The target was a bacterial DUF3168 domain-containing protein.

Target sequence: MPTTIIARLSAWLQQEAGGLGLREVRMDGREPAAHPAVVLRLVGSTGNAPLVEQELELRVLAAGARPAELLARLSELTAGIRARISYFCLQQPELRSIRWLETQYPRPAELAGGPVLAASVSRLAMTAIAASAGEVSA

Starting minibinder sequence: SEEIDEIKAILKEIVKASGKKGEKARELFYEIYAYLFKAEDNGGNKEDIKKAEEVLQKLLKELQ

Predicted structure:
């Protein structure tokens, strides 16, 4: 069974986490316990075989004491993640394209005990060619 | 811009070339793209494009 594109991207970001300073990478949409973190969520999947388009939500989360400095750091982290996703996509022979649709910065939240939690929320569209007729059985 | 597109085309060819890229080359690649994304988000900021070009020269030297 082929791995979904979002699962492979999550594994890639986990491999790259050290260089990014990421403490957690999730793909199940649940809130991470450690920061900074990335949460990937499949928003939708469309397409006529053999082309599939997947829309993903990428949430980048960071915590810190000062909102303005936190937002600057979050922007830099988000750019670093975009760069690594771009490299990932160029490595995948079945992946035709990735489009960054938008990035939003929701209002930061204050956590109990004092730190501020800030996020960037990006939407991406990835176009892939489904596996050719030669499926792979275990 | 045309300069951003040219840099992206060079990066695409570097990644598609056979052989593994070392960690230093990958980090330079990531830095170039980060500047390109900043430039695109800021309407083609010339300073970010220039920084991307400078890092590209470092990447090309690393790959020699």
């Amino acid at each position: 069974m082929p791995t979904t594109i979002i699962a492979r991207l999550s594994a890639w970001l986990q491999q790259e986490a050290g260089g990014l300073g990421l403490r957690e990478v999730r793909m199940d949409g649940r809130e991470p316990a450690a920061h900074p973190a990335v949460v990937l969520r499949l928003v939708g999947s469309t397409g006529n075989a053999p082309l599939v388009e997947q829309e993903l939500e990428l949430r980048v989360l960071a915590a810190g004491a000062r909102p303005a400095e936190l937002l600057a750091r979050l922007s830099e982290l988000t750019a670093g993640i975009r760069a690594r996703i771009s490299y990932f996509c160029l490595q995948q022979p079945e992946l035709r394209s990735i489009r960054w649709l938008e990035t939003q910065y929701p209002r930061p939240a204050e956590l109990a005990g004092g730190p501020v939690l800030a996020a960037s929320v990006s939407r991406l569209a990835m176009t892939a060619i489904a596996a050719s007729a030669g499926e792979v059985s275990a | 811009s045309e300069e951003i597109d040219e840099i992206k085309a060079i990066l695409k060819e570097i990644v598609k070339a056979s052989g593994k890229k070392g960690e230093k080359a990958r980090e330079l690649f990531y830095e170039i793209y980060a500047y390109l994304f900043k430039a695109e988000d800021n309407g083609g900021n010339k300073e970010d494009i220039k920084k991307a070009e400078e890092v590209l020269q470092k990447l090309l030297k690393e790959l020699q």

All structures and binding effects described here were computed rather than measured.

## Round 1

In the arginine 26 to proline variant, the predicted interaction with the target was weakened. Arg26, in the binder's second helix, had rested against target Tyr87, and the variant could not be confidently placed on the target. Proline lacks a backbone amide hydrogen and may have distorted the helix.

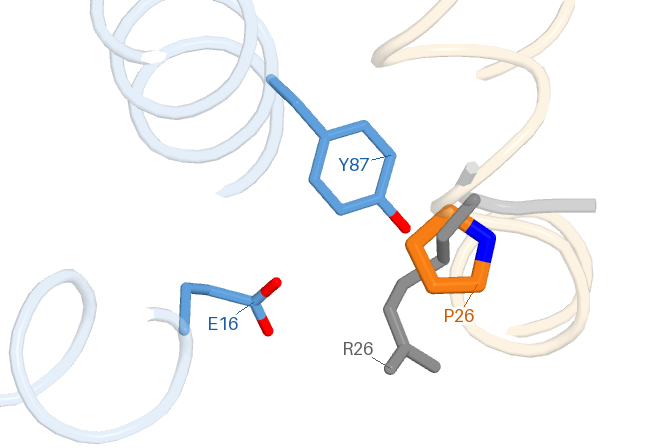
Arginine 26 to proline near target Glu16 and Tyr87, with the old side chain gray, the new one orange and target residues blue. Throughout, dashed lines are the polar contacts of just the one model drawn; the description keeps to bonds found in a majority of the models.

## Round 2

Carrying tyrosine 30 to leucine, the binder was predicted to bind far worse than the running best. Tyr30, also in the second helix, had spanned target Ala83, Arg84 and Tyr87. No reliable binding arrangement emerged with leucine, which was probably too small to replace the ring.

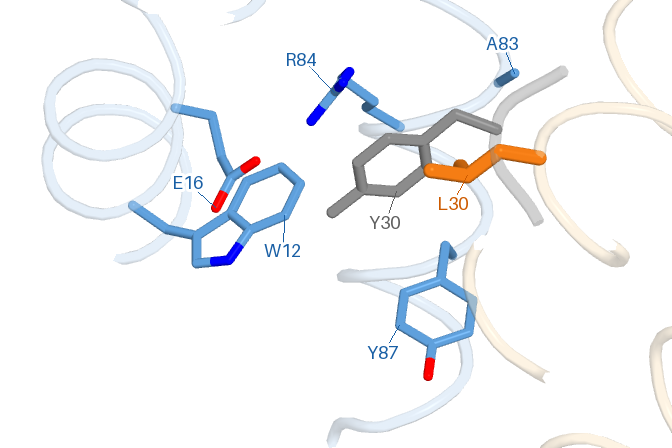
Tyrosine 30 to leucine, with target Glu16, Ala83, Arg84 and Tyr87.

## Round 3

When valine 15 to leucine and arginine 26 to methionine were tried together, modelled binding dropped sharply. Val15, in the first helix, had sat against target Tyr87, Leu90 and Gln91, and Arg26 against Tyr87. The new complex was too uncertain to interpret, and neither edit could be singled out.

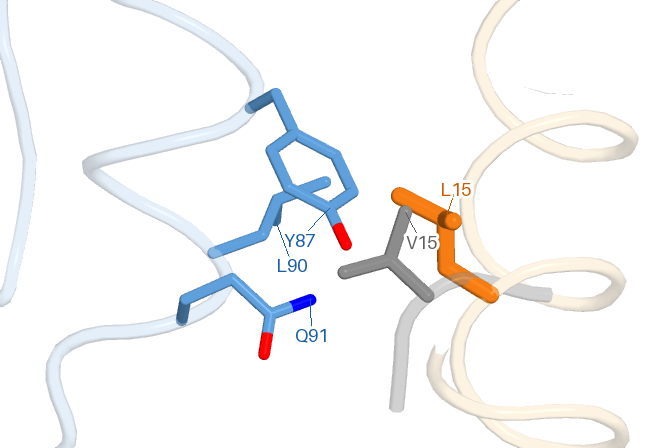
Valine 15 to leucine, with target Tyr87, Leu90 and Gln91.

## Round 4

Lysine 21 to leucine yielded a much tighter predicted binder and was carried forward. From the loop between the first two helices, lysine had only grazed target Tyr87. Leucine packed against that residue and hydrogen-bonded to it through the backbone, suggesting that a nonpolar side chain suited the aromatic ring and helped seat the loop.

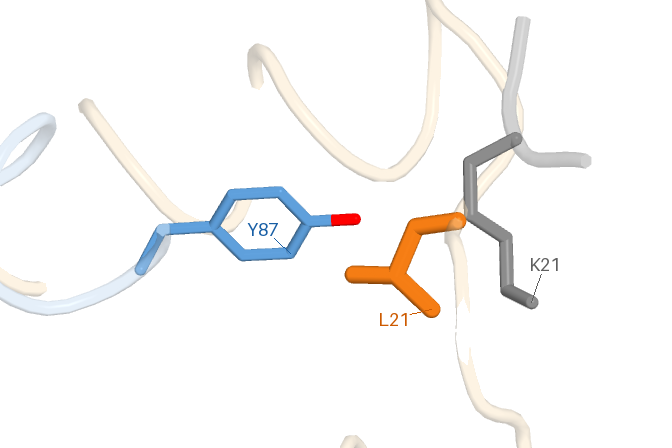
Lysine 21 to leucine beside target Tyr87.

## Round 5

The variant combining lysine 20 to leucine with arginine 26 to glutamate was expected to bind far less avidly than the running best. Loop position 20 remained marginal, and Glu26 added a hydrogen bond to target Tyr87. The first helix gained contacts, but binder Tyr30 lost its hydrogen bond and packing with target Glu16. Repulsion between the two glutamates may have contributed, although neither edit was tested alone.

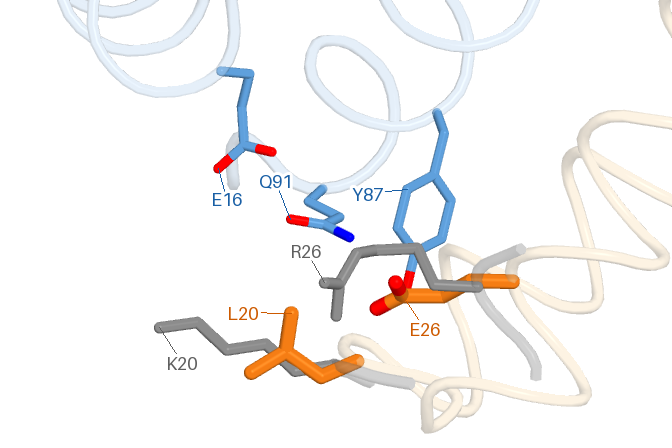
Lysine 20 to leucine and arginine 26 to glutamate, with target Glu16, Tyr87 and Gln91.

## Round 6

In the leucine 21 to valine variant, the computed interaction was weakened. Valine hardly reached target Tyr87, the backbone hydrogen bond disappeared, and binder Phe29, Ala34 and Phe37 each lost a contact. The loop apparently needed leucine's length as well as its nonpolar character.

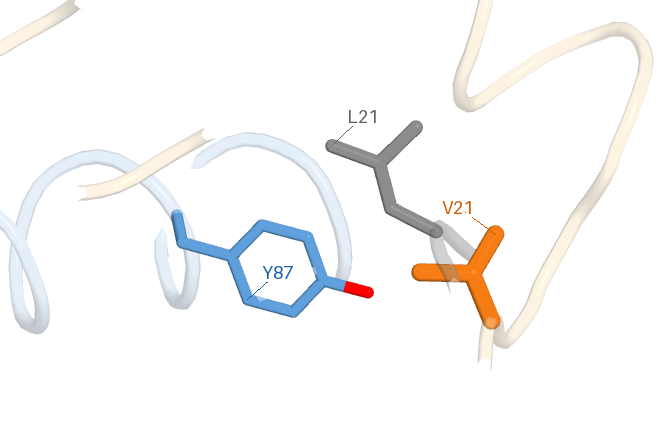
Leucine 21 to valine beside target Tyr87.

## Round 7

Carrying phenylalanine 37 to histidine, the binder was predicted to bind better and became the running best. Phe37, in the second helix, had packed against target Ala79, Arg82, Ala83 and Trp100. Histidine kept only Arg82 of these but hydrogen-bonded to target Ser86, which binder Phe29 now also touched. A well-placed polar ring seemed to outweigh broader nonpolar coverage.

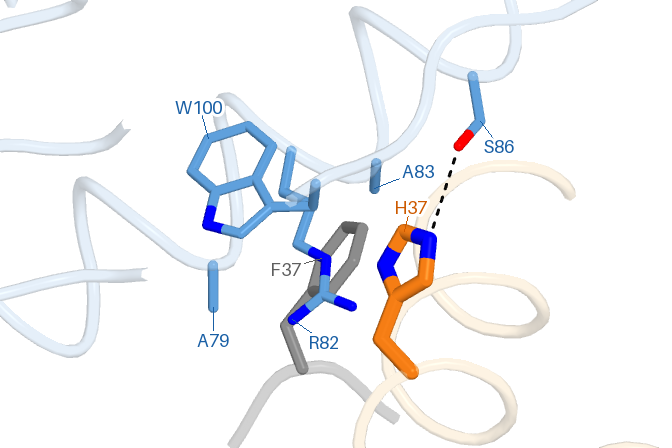
Phenylalanine 37 to histidine, with target Arg82, Ser86 and Trp100.

## Round 8

With tyrosine 30 to aspartate, modelled binding fell steeply. Aspartate formed a salt bridge with target Arg84 but gave up Glu16, Ala83 and Tyr87, while binder Arg26 came close to the like-charged Arg84. One ion pair evidently could not replace the ring's packing and hydrogen bond.

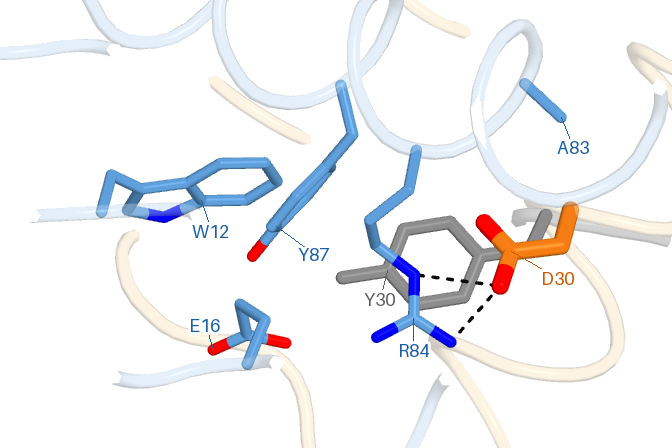
Tyrosine 30 to aspartate, with target Glu16, Ala83, Arg84 and Tyr87.

## Round 9

Lysine 12 to arginine, applied with arginine 26 to methionine, yielded a much looser predicted binder. Position 12, in the first helix, still touched target Leu90. Met26 lay against target Trp12 and Tyr87 but lacked the salt bridge that Arg26 had by then formed with Glu16. The loop's backbone hydrogen bond to Tyr87 also moved from Leu21 to Gly19. The lost charge was a plausible cause, though the edits were not separated.

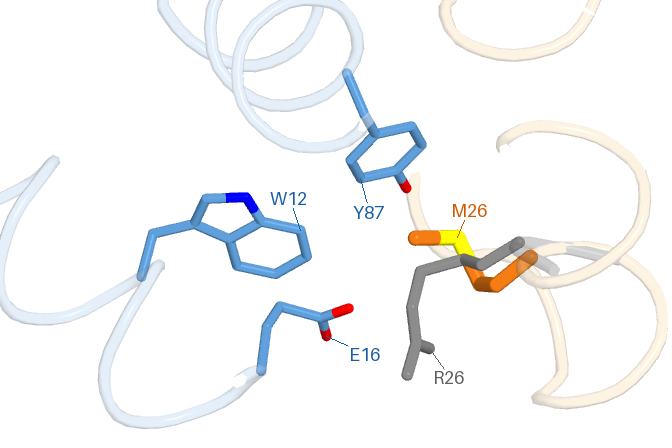
Arginine 26 to methionine, with target Trp12, Glu16 and Tyr87.

## Round 10

The variant with lysine 12 to alanine and aspartate 48 to tyrosine was expected to bind more avidly than the running best, and both edits were kept. Alanine lost most of lysine's contact with target Leu90, and position 48, in the third helix, made no lasting target contact before or after. The contacts did not explain the gain, and neither edit could be credited alone.

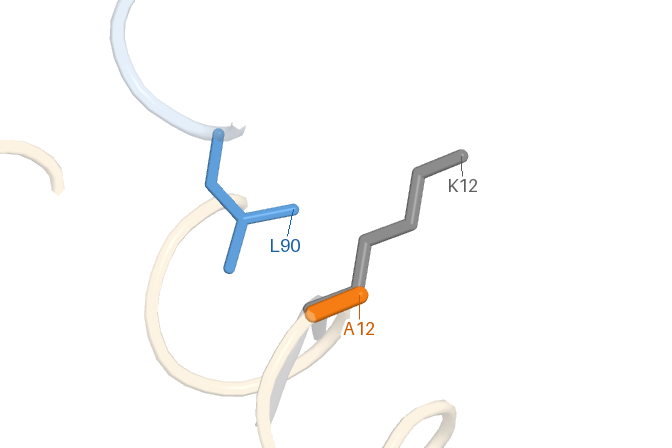
Lysine 12 to alanine beside target Leu90.

## Round 11

In the tyrosine 33 to serine variant, the predicted interaction was greatly weakened. From the second helix, Tyr33 had covered target Ala83 and Ser86, whereas serine reached only Ala83. New contacts from binder Ala34 and Lys38 did not compensate, suggesting that these small target residues needed a bulky partner.

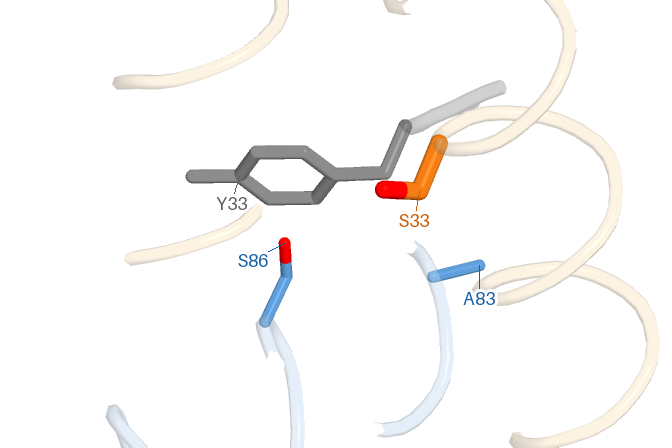
Tyrosine 33 to serine, with target Ala83 and Ser86.

## Round 12

Carrying tyrosine 30 to glutamate, the binder was predicted to bind far worse than the running best. Glutamate touched target Ala83 and paired with Arg84 but lost Glu16 and Tyr87. Binder Glu27 lost its own salt bridge to Arg84, and His37 its hydrogen bond to Ser86. Like leucine and aspartate, glutamate presumably lacked tyrosine's breadth.

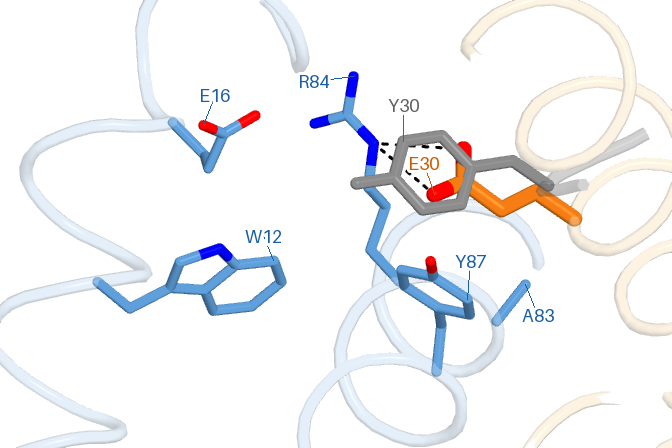
Tyrosine 30 to glutamate, with target Glu16, Ala83, Arg84 and Tyr87.

## Round 13

When leucine 21 to arginine was tried, modelled binding dropped sharply. Arginine merely brushed target Tyr87, and the loop lost its backbone hydrogen bonds to Tyr87 and Gln91. As with the original lysine, a long charged side chain appeared unable to anchor the loop.

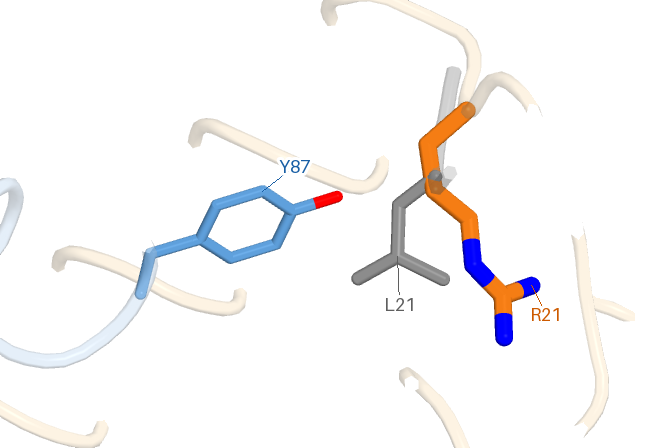
Leucine 21 to arginine beside target Tyr87.

## Round 14

Aspartate 41 to threonine yielded a much looser predicted binder. Asp41, late in the second helix, had formed a salt bridge with target Arg82; neutral threonine made no persistent contact. Binder His37 also lost its hydrogen bond to Ser86, so the ion pair may have held this end of the helix in register.

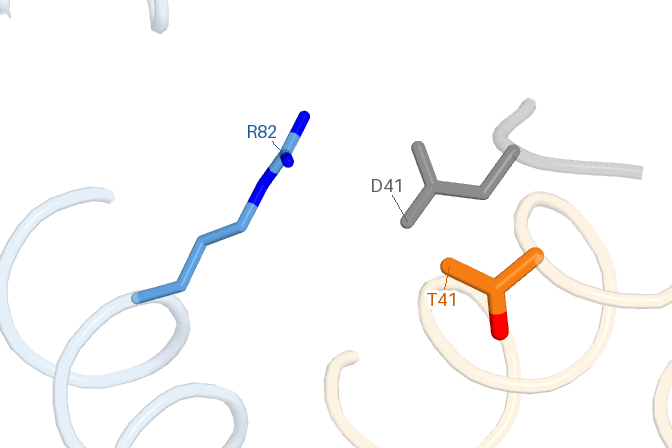
Aspartate 41 to threonine beside target Arg82.

## Round 15

The glutamate 27 to glutamine variant was expected to bind about as well as the running best and was not adopted. At this second-helix position, a hydrogen bond replaced the salt bridge to target Arg84, implying that a polar partner sufficed without the charge.

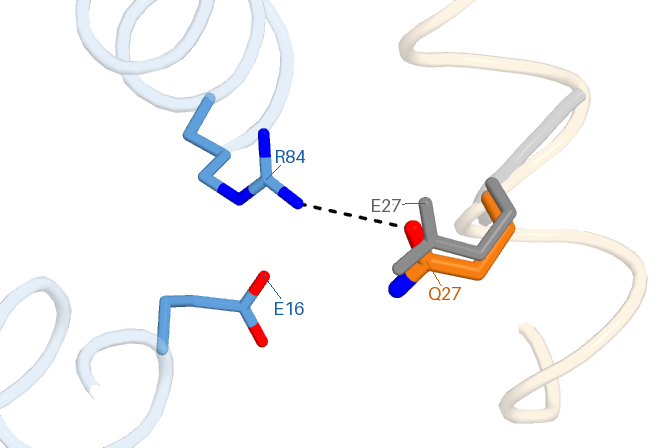
Glutamate 27 to glutamine, with target Glu16 and Arg84.

## Round 16

In the histidine 37 to phenylalanine variant, a reversal of round 7, the computed interaction was greatly weakened. Phenylalanine regained target Ala79, Ala83 and Trp100 but could not hydrogen-bond to Ser86. Salt bridges from binder Arg26 to target Glu16 and from binder Glu40 to target Arg82 also vanished. Histidine again seemed more compatible with the surrounding polar contacts.

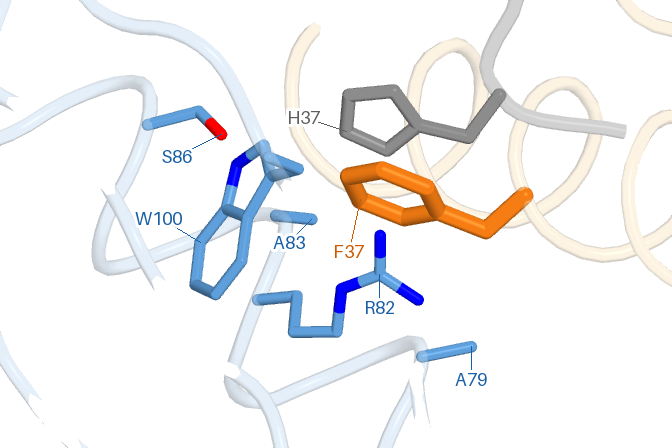
Histidine 37 to phenylalanine, with target Arg82, Ser86 and Trp100.

## Round 17

Carrying tyrosine 33 to isoleucine, the binder was predicted to bind worse than the running best. Isoleucine retained both target Ala83 and Ser86, although binder Phe29 lost Ser86. The penalty was milder than with serine, consistent with nonpolar bulk partly replacing the ring.

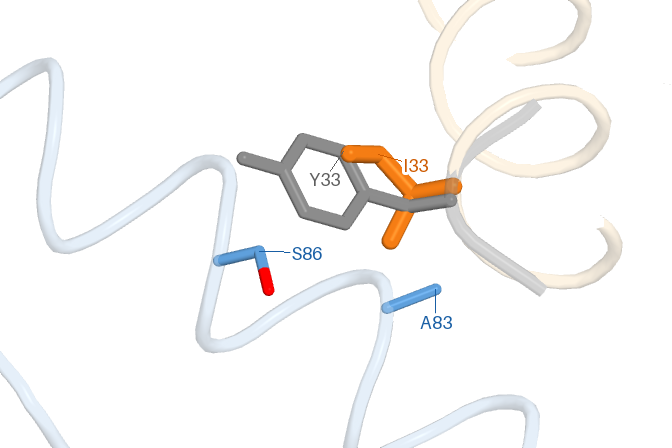
Tyrosine 33 to isoleucine, with target Ala83 and Ser86.

## The final design

The best design was that of round 10, carrying lysine 12 to alanine, lysine 21 to leucine, phenylalanine 37 to histidine and aspartate 48 to tyrosine. Its interface was modelled with confidence, and it was predicted to bind far better than the starting design.

Final sequence: SEEIDEIKAILAEIVKASGKLGEKARELFYEIYAYLHKAEDNGGNKEYIKKAEEVLQKLLKELQ

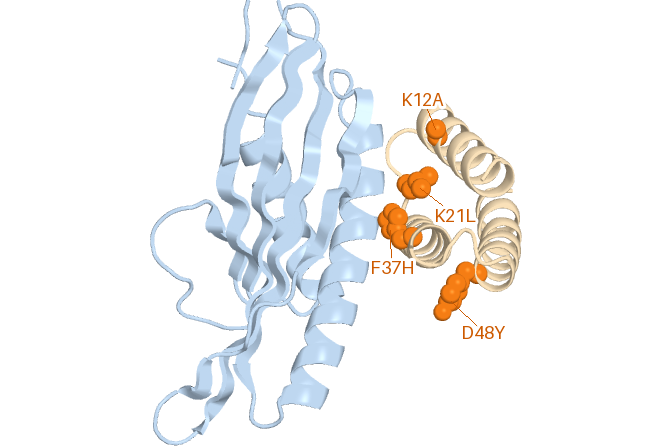
The final complex, with the target pale blue, the binder pale orange and side chains differing from the start as orange spheres.

The predictions favored a binder that enclosed target Tyr87 with Val15, Leu21, Arg26, Phe29 and Tyr30, with leucine preferred to shorter or positively charged residues at position 21. They also favored large aromatic side chains along the second helix: Tyr30 bridging target Glu16, Ala83, Arg84 and Tyr87, and Tyr33 covering Ala83 and Ser86.

Among polar contacts, they favored histidine at position 37 to hydrogen-bond with target Ser86, and an acid at position 41, alongside Glu40, to meet target Arg82. Position 27 accepted either glutamate or glutamine opposite target Arg84. Arginine appeared worth keeping at position 26, facing target Glu16, although only proline was tested there alone. The changes to avoid were proline at that position, removal of the charge at 41, and exchange of either interface tyrosine for a smaller side chain, even one that offered a new salt bridge.